Changes to a minibinder against a Burkholderiaceae NTF2 fold immunity protein domain-containing protein

Target sequence: MSPIDRVKTFLRQMSEWETSFHAEKRSDAYKQDPNYRDQADRNAKSRLRTIFSENLSMKALNDLGAARLDTLGTGQPPEYDQAVLADTEAQSGSATNIEAVRQKGLKQRYRYTTIVEHDLPKIDDVSVWRGSSGKWERRHAI

Starting binder, 85 residues: GKLFKKVLKKIFEDDDVLDFLYKHGKLKENNEDILELFKEKMKEKGIDEEDVMDDVGDEEEFVKEILEYYEKKPKKKVKKRLKKQ

The site on the target comprised helical residues His22, Lys25 and Arg26, strand residues Arg102, Trp129 and Arg130, and loops around Gln76, Leu106 and Ser132. All structures and binding outcomes here came from prediction, and none was measured. Each mutant was made from, and compared with, the best binder so far, called the working design.

1. All told, the Asp58Ser mutant was predicted to bind more weakly. Asp58, in a binder loop, had only grazed target Pro77, yet the serine version could not be placed reliably. So light a contact did not explain the loss.

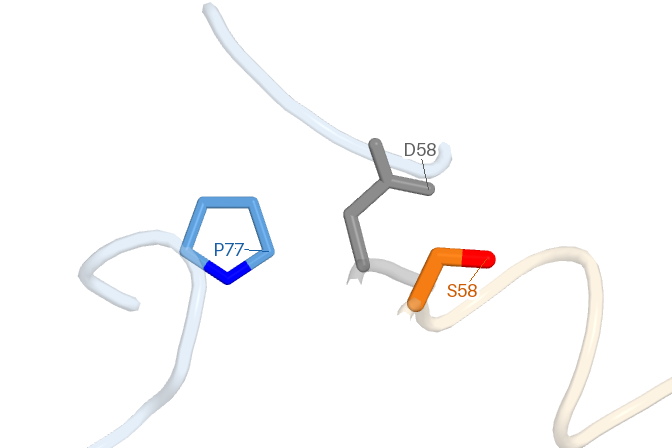
Asp58Ser beside target Pro77, with the old side chain in gray, the new one in orange and target residues in blue. Here and below, any dashes link polar atoms that lie close in one sampled model; only those that persist from model to model count as bonds in the text.

2. With Phe20Glu, the binder was expected to bind less strongly. Phe20, in binder helix 2, had rested against target Ser132, and the mutant had no dependable pose. A carboxylate was probably a poor substitute for the ring's packing surface.

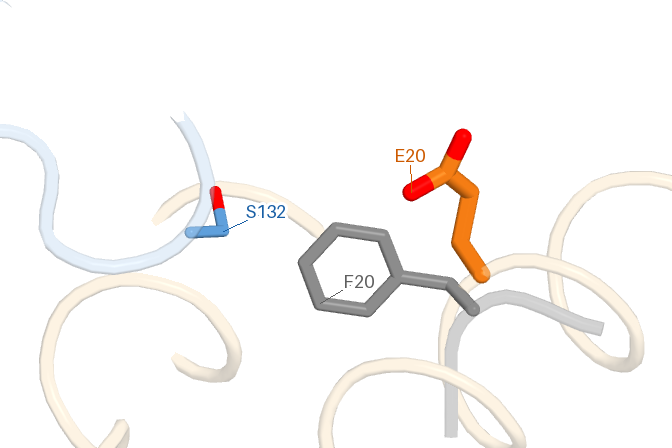
Phe20Glu, overlaid on the earlier pose, beside target Ser132.

3. Against this target, Glu32Pro + Leu35Tyr was modelled as a worse binder than the working design. In binder helix 3, Glu32 had hydrogen-bonded to the backbone of target Lys107 and lain against Lys107 and Gln108, while binder Leu35 met target Leu106. No convincing complex emerged, and the effects of the two changes could not be separated.

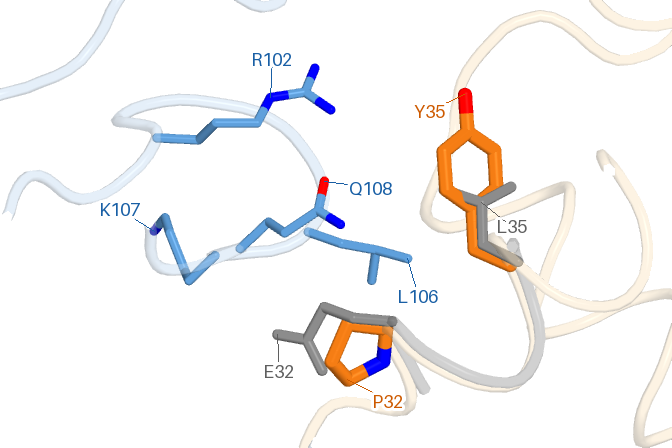
Glu32Pro + Leu35Tyr, overlaid on the earlier pose, with target Arg102, Leu106, Lys107 and Gln108.

4. Summary for Phe20Leu + Glu29Ala + Asp33Ala: a predicted setback, with the pose unresolved. Binder Glu29 had made no lasting contact, but Asp33, also in helix 3, had hydrogen-bonded to the target's Gly131 and Ser132 backbone and the Ser132 side chain. Alanine's methyl cannot make those bonds, a plausible cost, although the Phe20 ring was lost too.

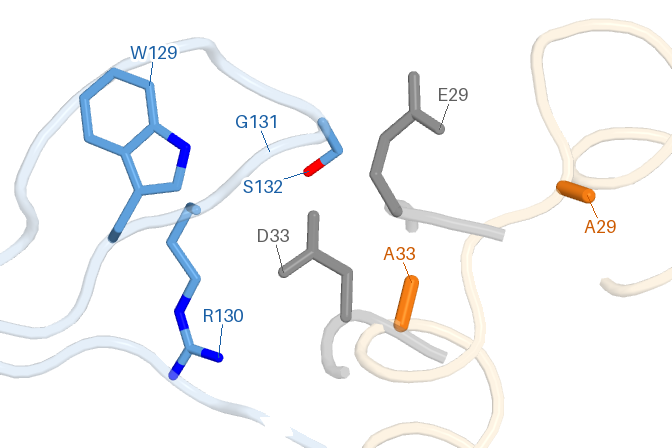
Asp33Ala and Glu29Ala with target Trp129, Arg130, Gly131 and Ser132.

5. Overall, Asn31Arg + Glu50Tyr + Glu60Met was predicted to bind about as well, and was not kept. In binder helix 4, Glu50 had formed salt bridges with target Lys25 and Arg26. Tyrosine instead lay against target Arg68 and Gly73 to Gly75 and hydrogen-bonded to Glu79. Binder Arg31 reached target Leu106, and binder Met60 preserved the packing on target Gly105 and Leu106. Elsewhere, contacts grew at target Gln76 and Val128 and thinned at Ser132, so gains and losses may have cancelled.

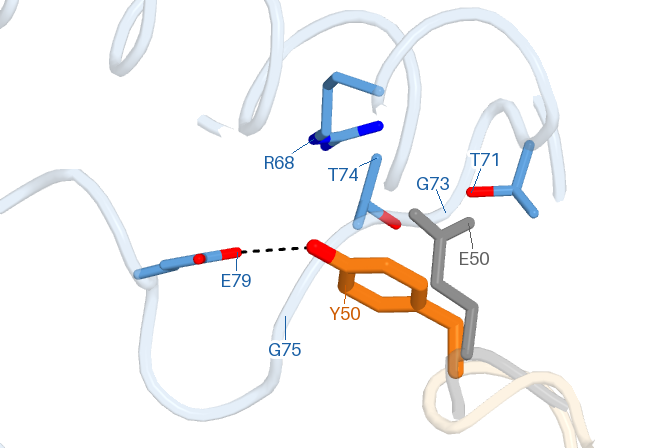
Glu50Tyr, with the old binder overlaid on the new pose, near target Arg68, Thr74 and Glu79.

6. Given Met53Leu, the binder was expected to bind more strongly. Met53, in helix 4, had no stable target contact, and leucine only brushed target Gln76. However, binder Gly57 and Glu59 gained backbone hydrogen bonds to that glutamine and binder Asp58 settled against it, while Glu59 left target Leu106. Leucine may have helped indirectly by seating the neighbouring loop. This became the working design.

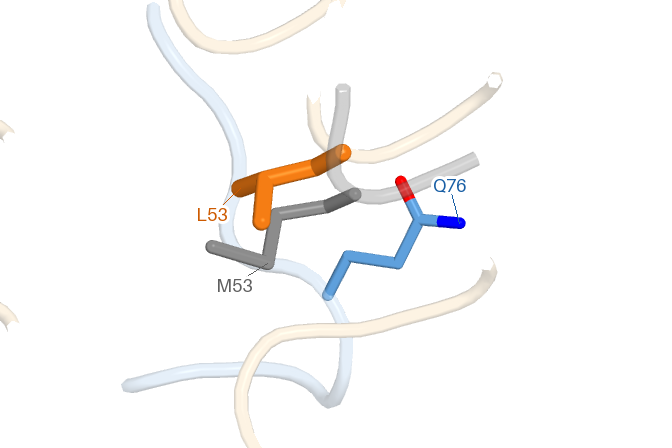
Met53Leu beside target Gln76.

7. Toward the target, Glu36Asp + Leu53Phe + Glu59Met was computed to be a far worse binder, with no reliable placement. Binder Glu36 had leaned on target Arg130, and Glu59, in binder helix 5, had formed a salt bridge with target Arg102. Losing that charge was a likely cost, but the shorter side chain at 36 or the bulkier one at 53 could have contributed.

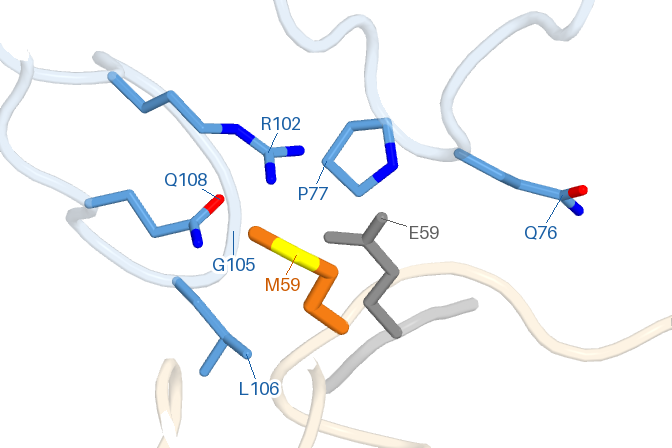
Glu59Met, overlaid on the earlier pose, with target Gln76, Arg102 and Leu106.

8. Summary for Glu36Leu + Leu53Val + Glu60Met: a large predicted setback, without a credible pose. The binder lost an acid beside target Arg130 and gained a β-branched residue, generally less suited to helices, at 53. Glu60Met had been tolerated in mutant 5, which cast suspicion on the other two changes without isolating either.

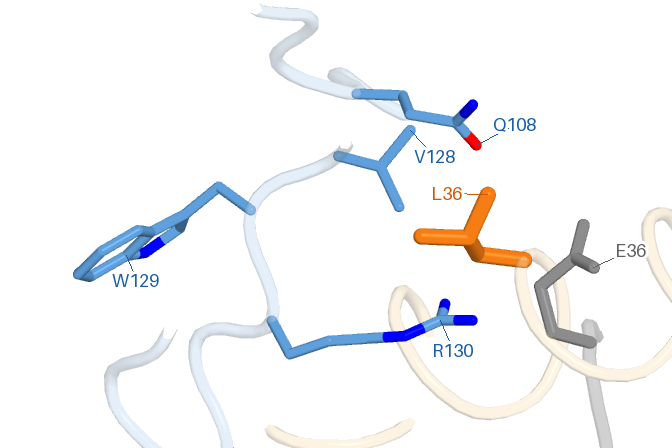
Glu36Leu with target Gln108, Val128, Trp129 and Arg130.

9. All told, Leu27Lys + Glu59Asp was predicted to bind much as before, and was set aside. Binder loop position 27 had no steady target partner with either residue. Asp59 retained the salt bridge to target Arg102 and the backbone hydrogen bond to Gln76, while its packing moved from Gln76 to Leu106. The shorter acid appeared sufficient.

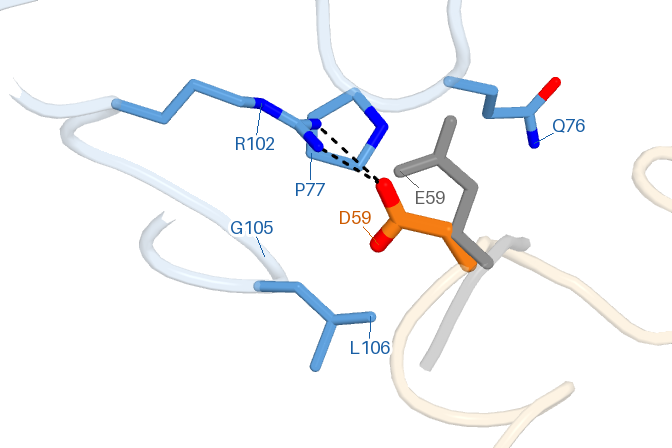
Glu59Asp with target Gln76, Arg102 and Leu106.

10. Changed by Asn31Tyr, the binder was expected to bind far less strongly. Asn31, in helix 3, had only skimmed target Leu106, and the tyrosine mutant found no trustworthy pose. The contacts offered no explanation.

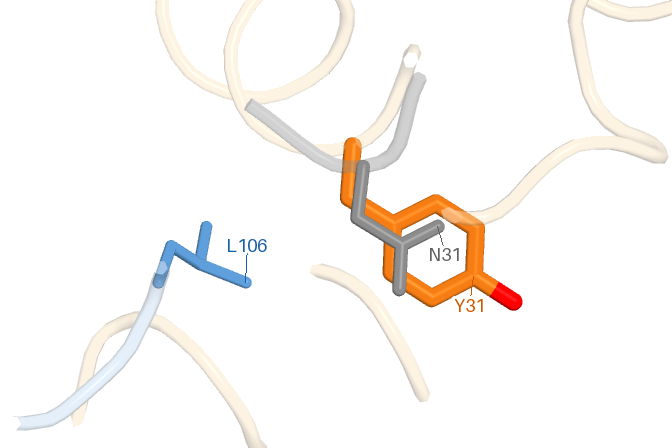
Asn31Tyr beside target Leu106.

11. For this target, Leu21Val + Glu32Pro was modelled as a better binder, and became the working design. Binder position 21, in helix 2, made no persistent target contact before or after. Pro32 gave up the hydrogen bond to target Lys107 but still lay against Leu106 and Gln108, so that bond seemed dispensable. Proline had also been in the weaker mutant 3, suggesting that the accompanying changes mattered; neither change here could be credited alone.

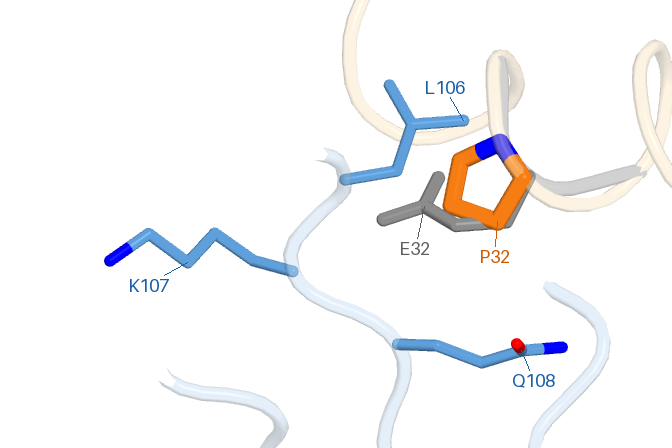
Glu32Pro with target Leu106, Lys107 and Gln108.

12. Summary for His24Tyr + Asp33His + Asp58Arg: a large computed setback, with no settled pose. Binder His24 had touched target Ser132, binder Asp33 had hydrogen-bonded to the same loop, and binder Asp58 had rested on target Gln76. Removing two acids and adding an arginine probably suited this site's basic residues poorly, though no single cause was isolated.

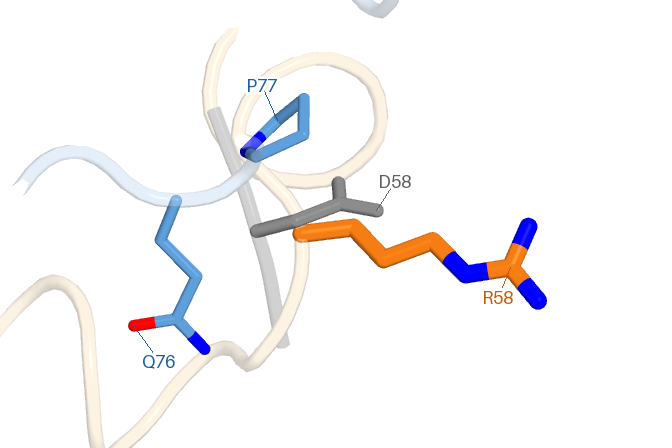
Asp58Arg, overlaid on the earlier pose, with target Gln76 and Pro77.

13. On balance, Glu50Leu was predicted to bind far more weakly. Binder Glu50 had held a salt bridge to target Lys25 and hydrogen bonds to Thr74; the mutant could not be positioned with confidence. Since tyrosine had found another hydrogen bond in mutant 5, the position seemed to need a polar group, which leucine lacks.

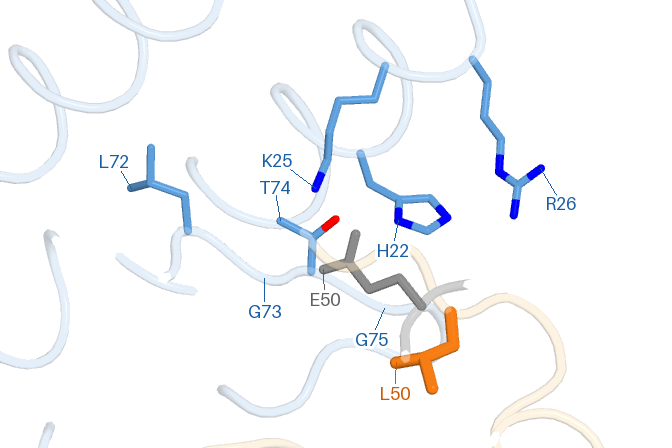
Glu50Leu with target His22, Lys25, Arg26 and Thr74.

14. With Asp58Ser + Glu59Asp, the binder was expected to bind much less strongly, and its pose was uncertain. Both original residues had packed against target Gln76. Glu59Asp had been tolerated in mutant 9, whereas Asp58Ser had hurt on its own, making serine the likelier cause.

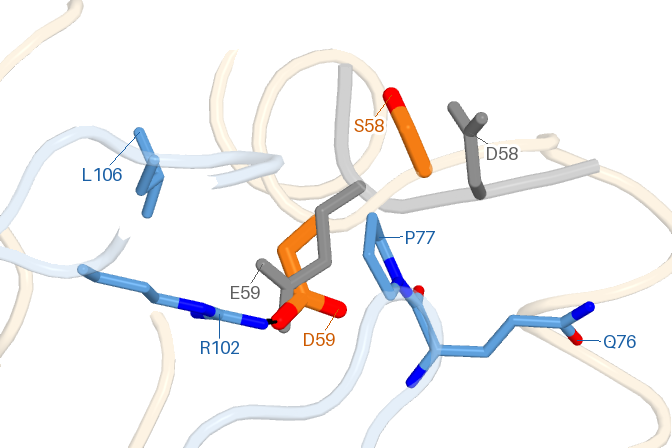
Asp58Ser + Glu59Asp with target Gln76, Pro77, Arg102 and Leu106.

15. Regarding the target, Leu27Lys + Asn31Tyr + Glu59Asp was predicted to be a far better binder, and became the working design. Binder Tyr31 and Asp59 both packed against target Leu106, and the aspartate kept the bonds to target Arg102 and Gln76. Binder Lys27 had no regular target contact. An aromatic ring suits a leucine surface, yet Asn31Tyr alone had been very harmful and the other pair neutral. The gain apparently depended on their combination, or on the Val21 and Pro32 acquired since.

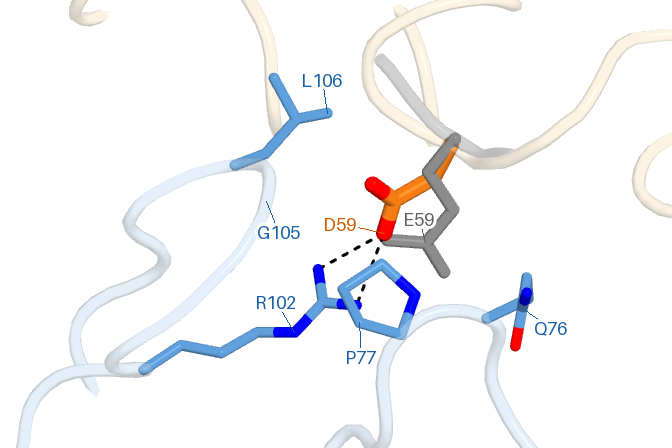
Glu59Asp among target Gln76, Arg102, Gly105 and Leu106.

16. Summary for Asn30Leu + Asp59Ser: a large predicted setback, with no dependable complex. Asn30, in binder helix 3, had hydrogen-bonded to the backbone of target Ser132, and binder Asp59 had paired with target Arg102. Leucine lacks the amide and serine the charge, so either loss could have been responsible.

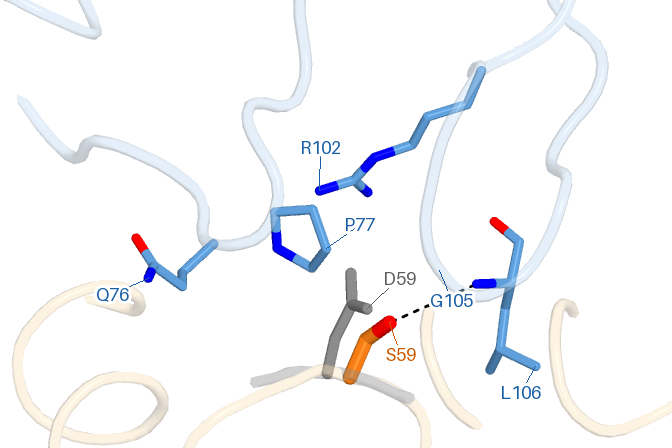
Asp59Ser with target Gln76, Arg102 and Leu106.

17. All told, Asp58His was predicted to bind far more weakly. The binder's aspartate had rested on target Gln76, whereas histidine lay against Pro77. Serine and arginine had also appeared here only in weaker mutants, suggesting that a small acid helped through its charge or by shaping the loop.

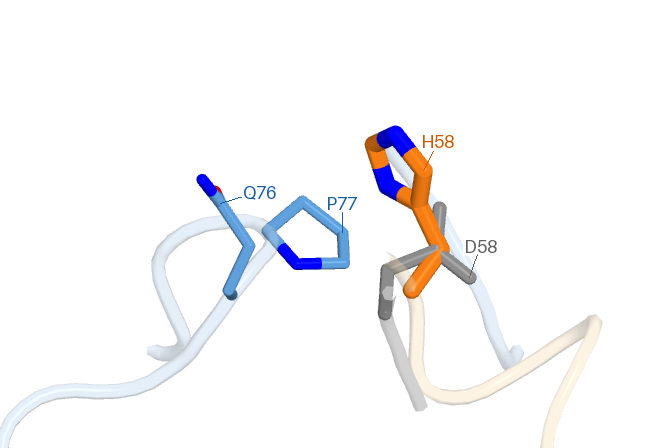
Asp58His with target Gln76 and Pro77.

The best design was mutant 15, carrying Leu21Val + Leu27Lys + Asn31Tyr + Glu32Pro + Met53Leu + Glu59Asp. It was predicted to bind far better than the starting binder, with a confidently modelled interface.

Final sequence: GKLFKKVLKKIFEDDDVLDFVYKHGKKKENYPDILELFKEKMKEKGIDEEDVLDDVGDDEEFVKEILEYYEKKPKKKVKKRLKKQ

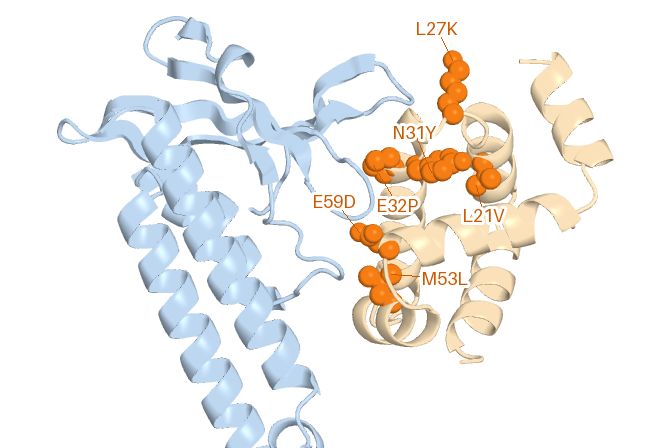
The final complex, with the target in pale blue, the binder in pale orange and side chains that differ from the start as orange spheres.

The predictions favored binder acids facing the target's basic residues: Asp33 and Glu36 at Arg130, Glu50 at Lys25 and Arg26, Asp54 at Arg26, and aspartate or glutamate at 59 for Arg102. At the target's Gly131 and Ser132 loop, they favored hydrogen bonds from binder Asn30 and Asp33, flanked by the rings of Phe20 and His24. Target Gln76 was best met by binder Asp58 and the backbone of 59, with Leu53 nearby. Target Leu106 took a partly hydrophobic cover from binder Tyr31, Leu35, Asp59, Glu60 and Val63, although the tyrosine was favored only alongside other changes.

The predictions argued against replacing binder Asp58, putting an acid at 20 or putting leucine at 50. Less directly, through combined changes, they also argued against removing the acid at 33 or 59 and against altering Asn30 or Glu36.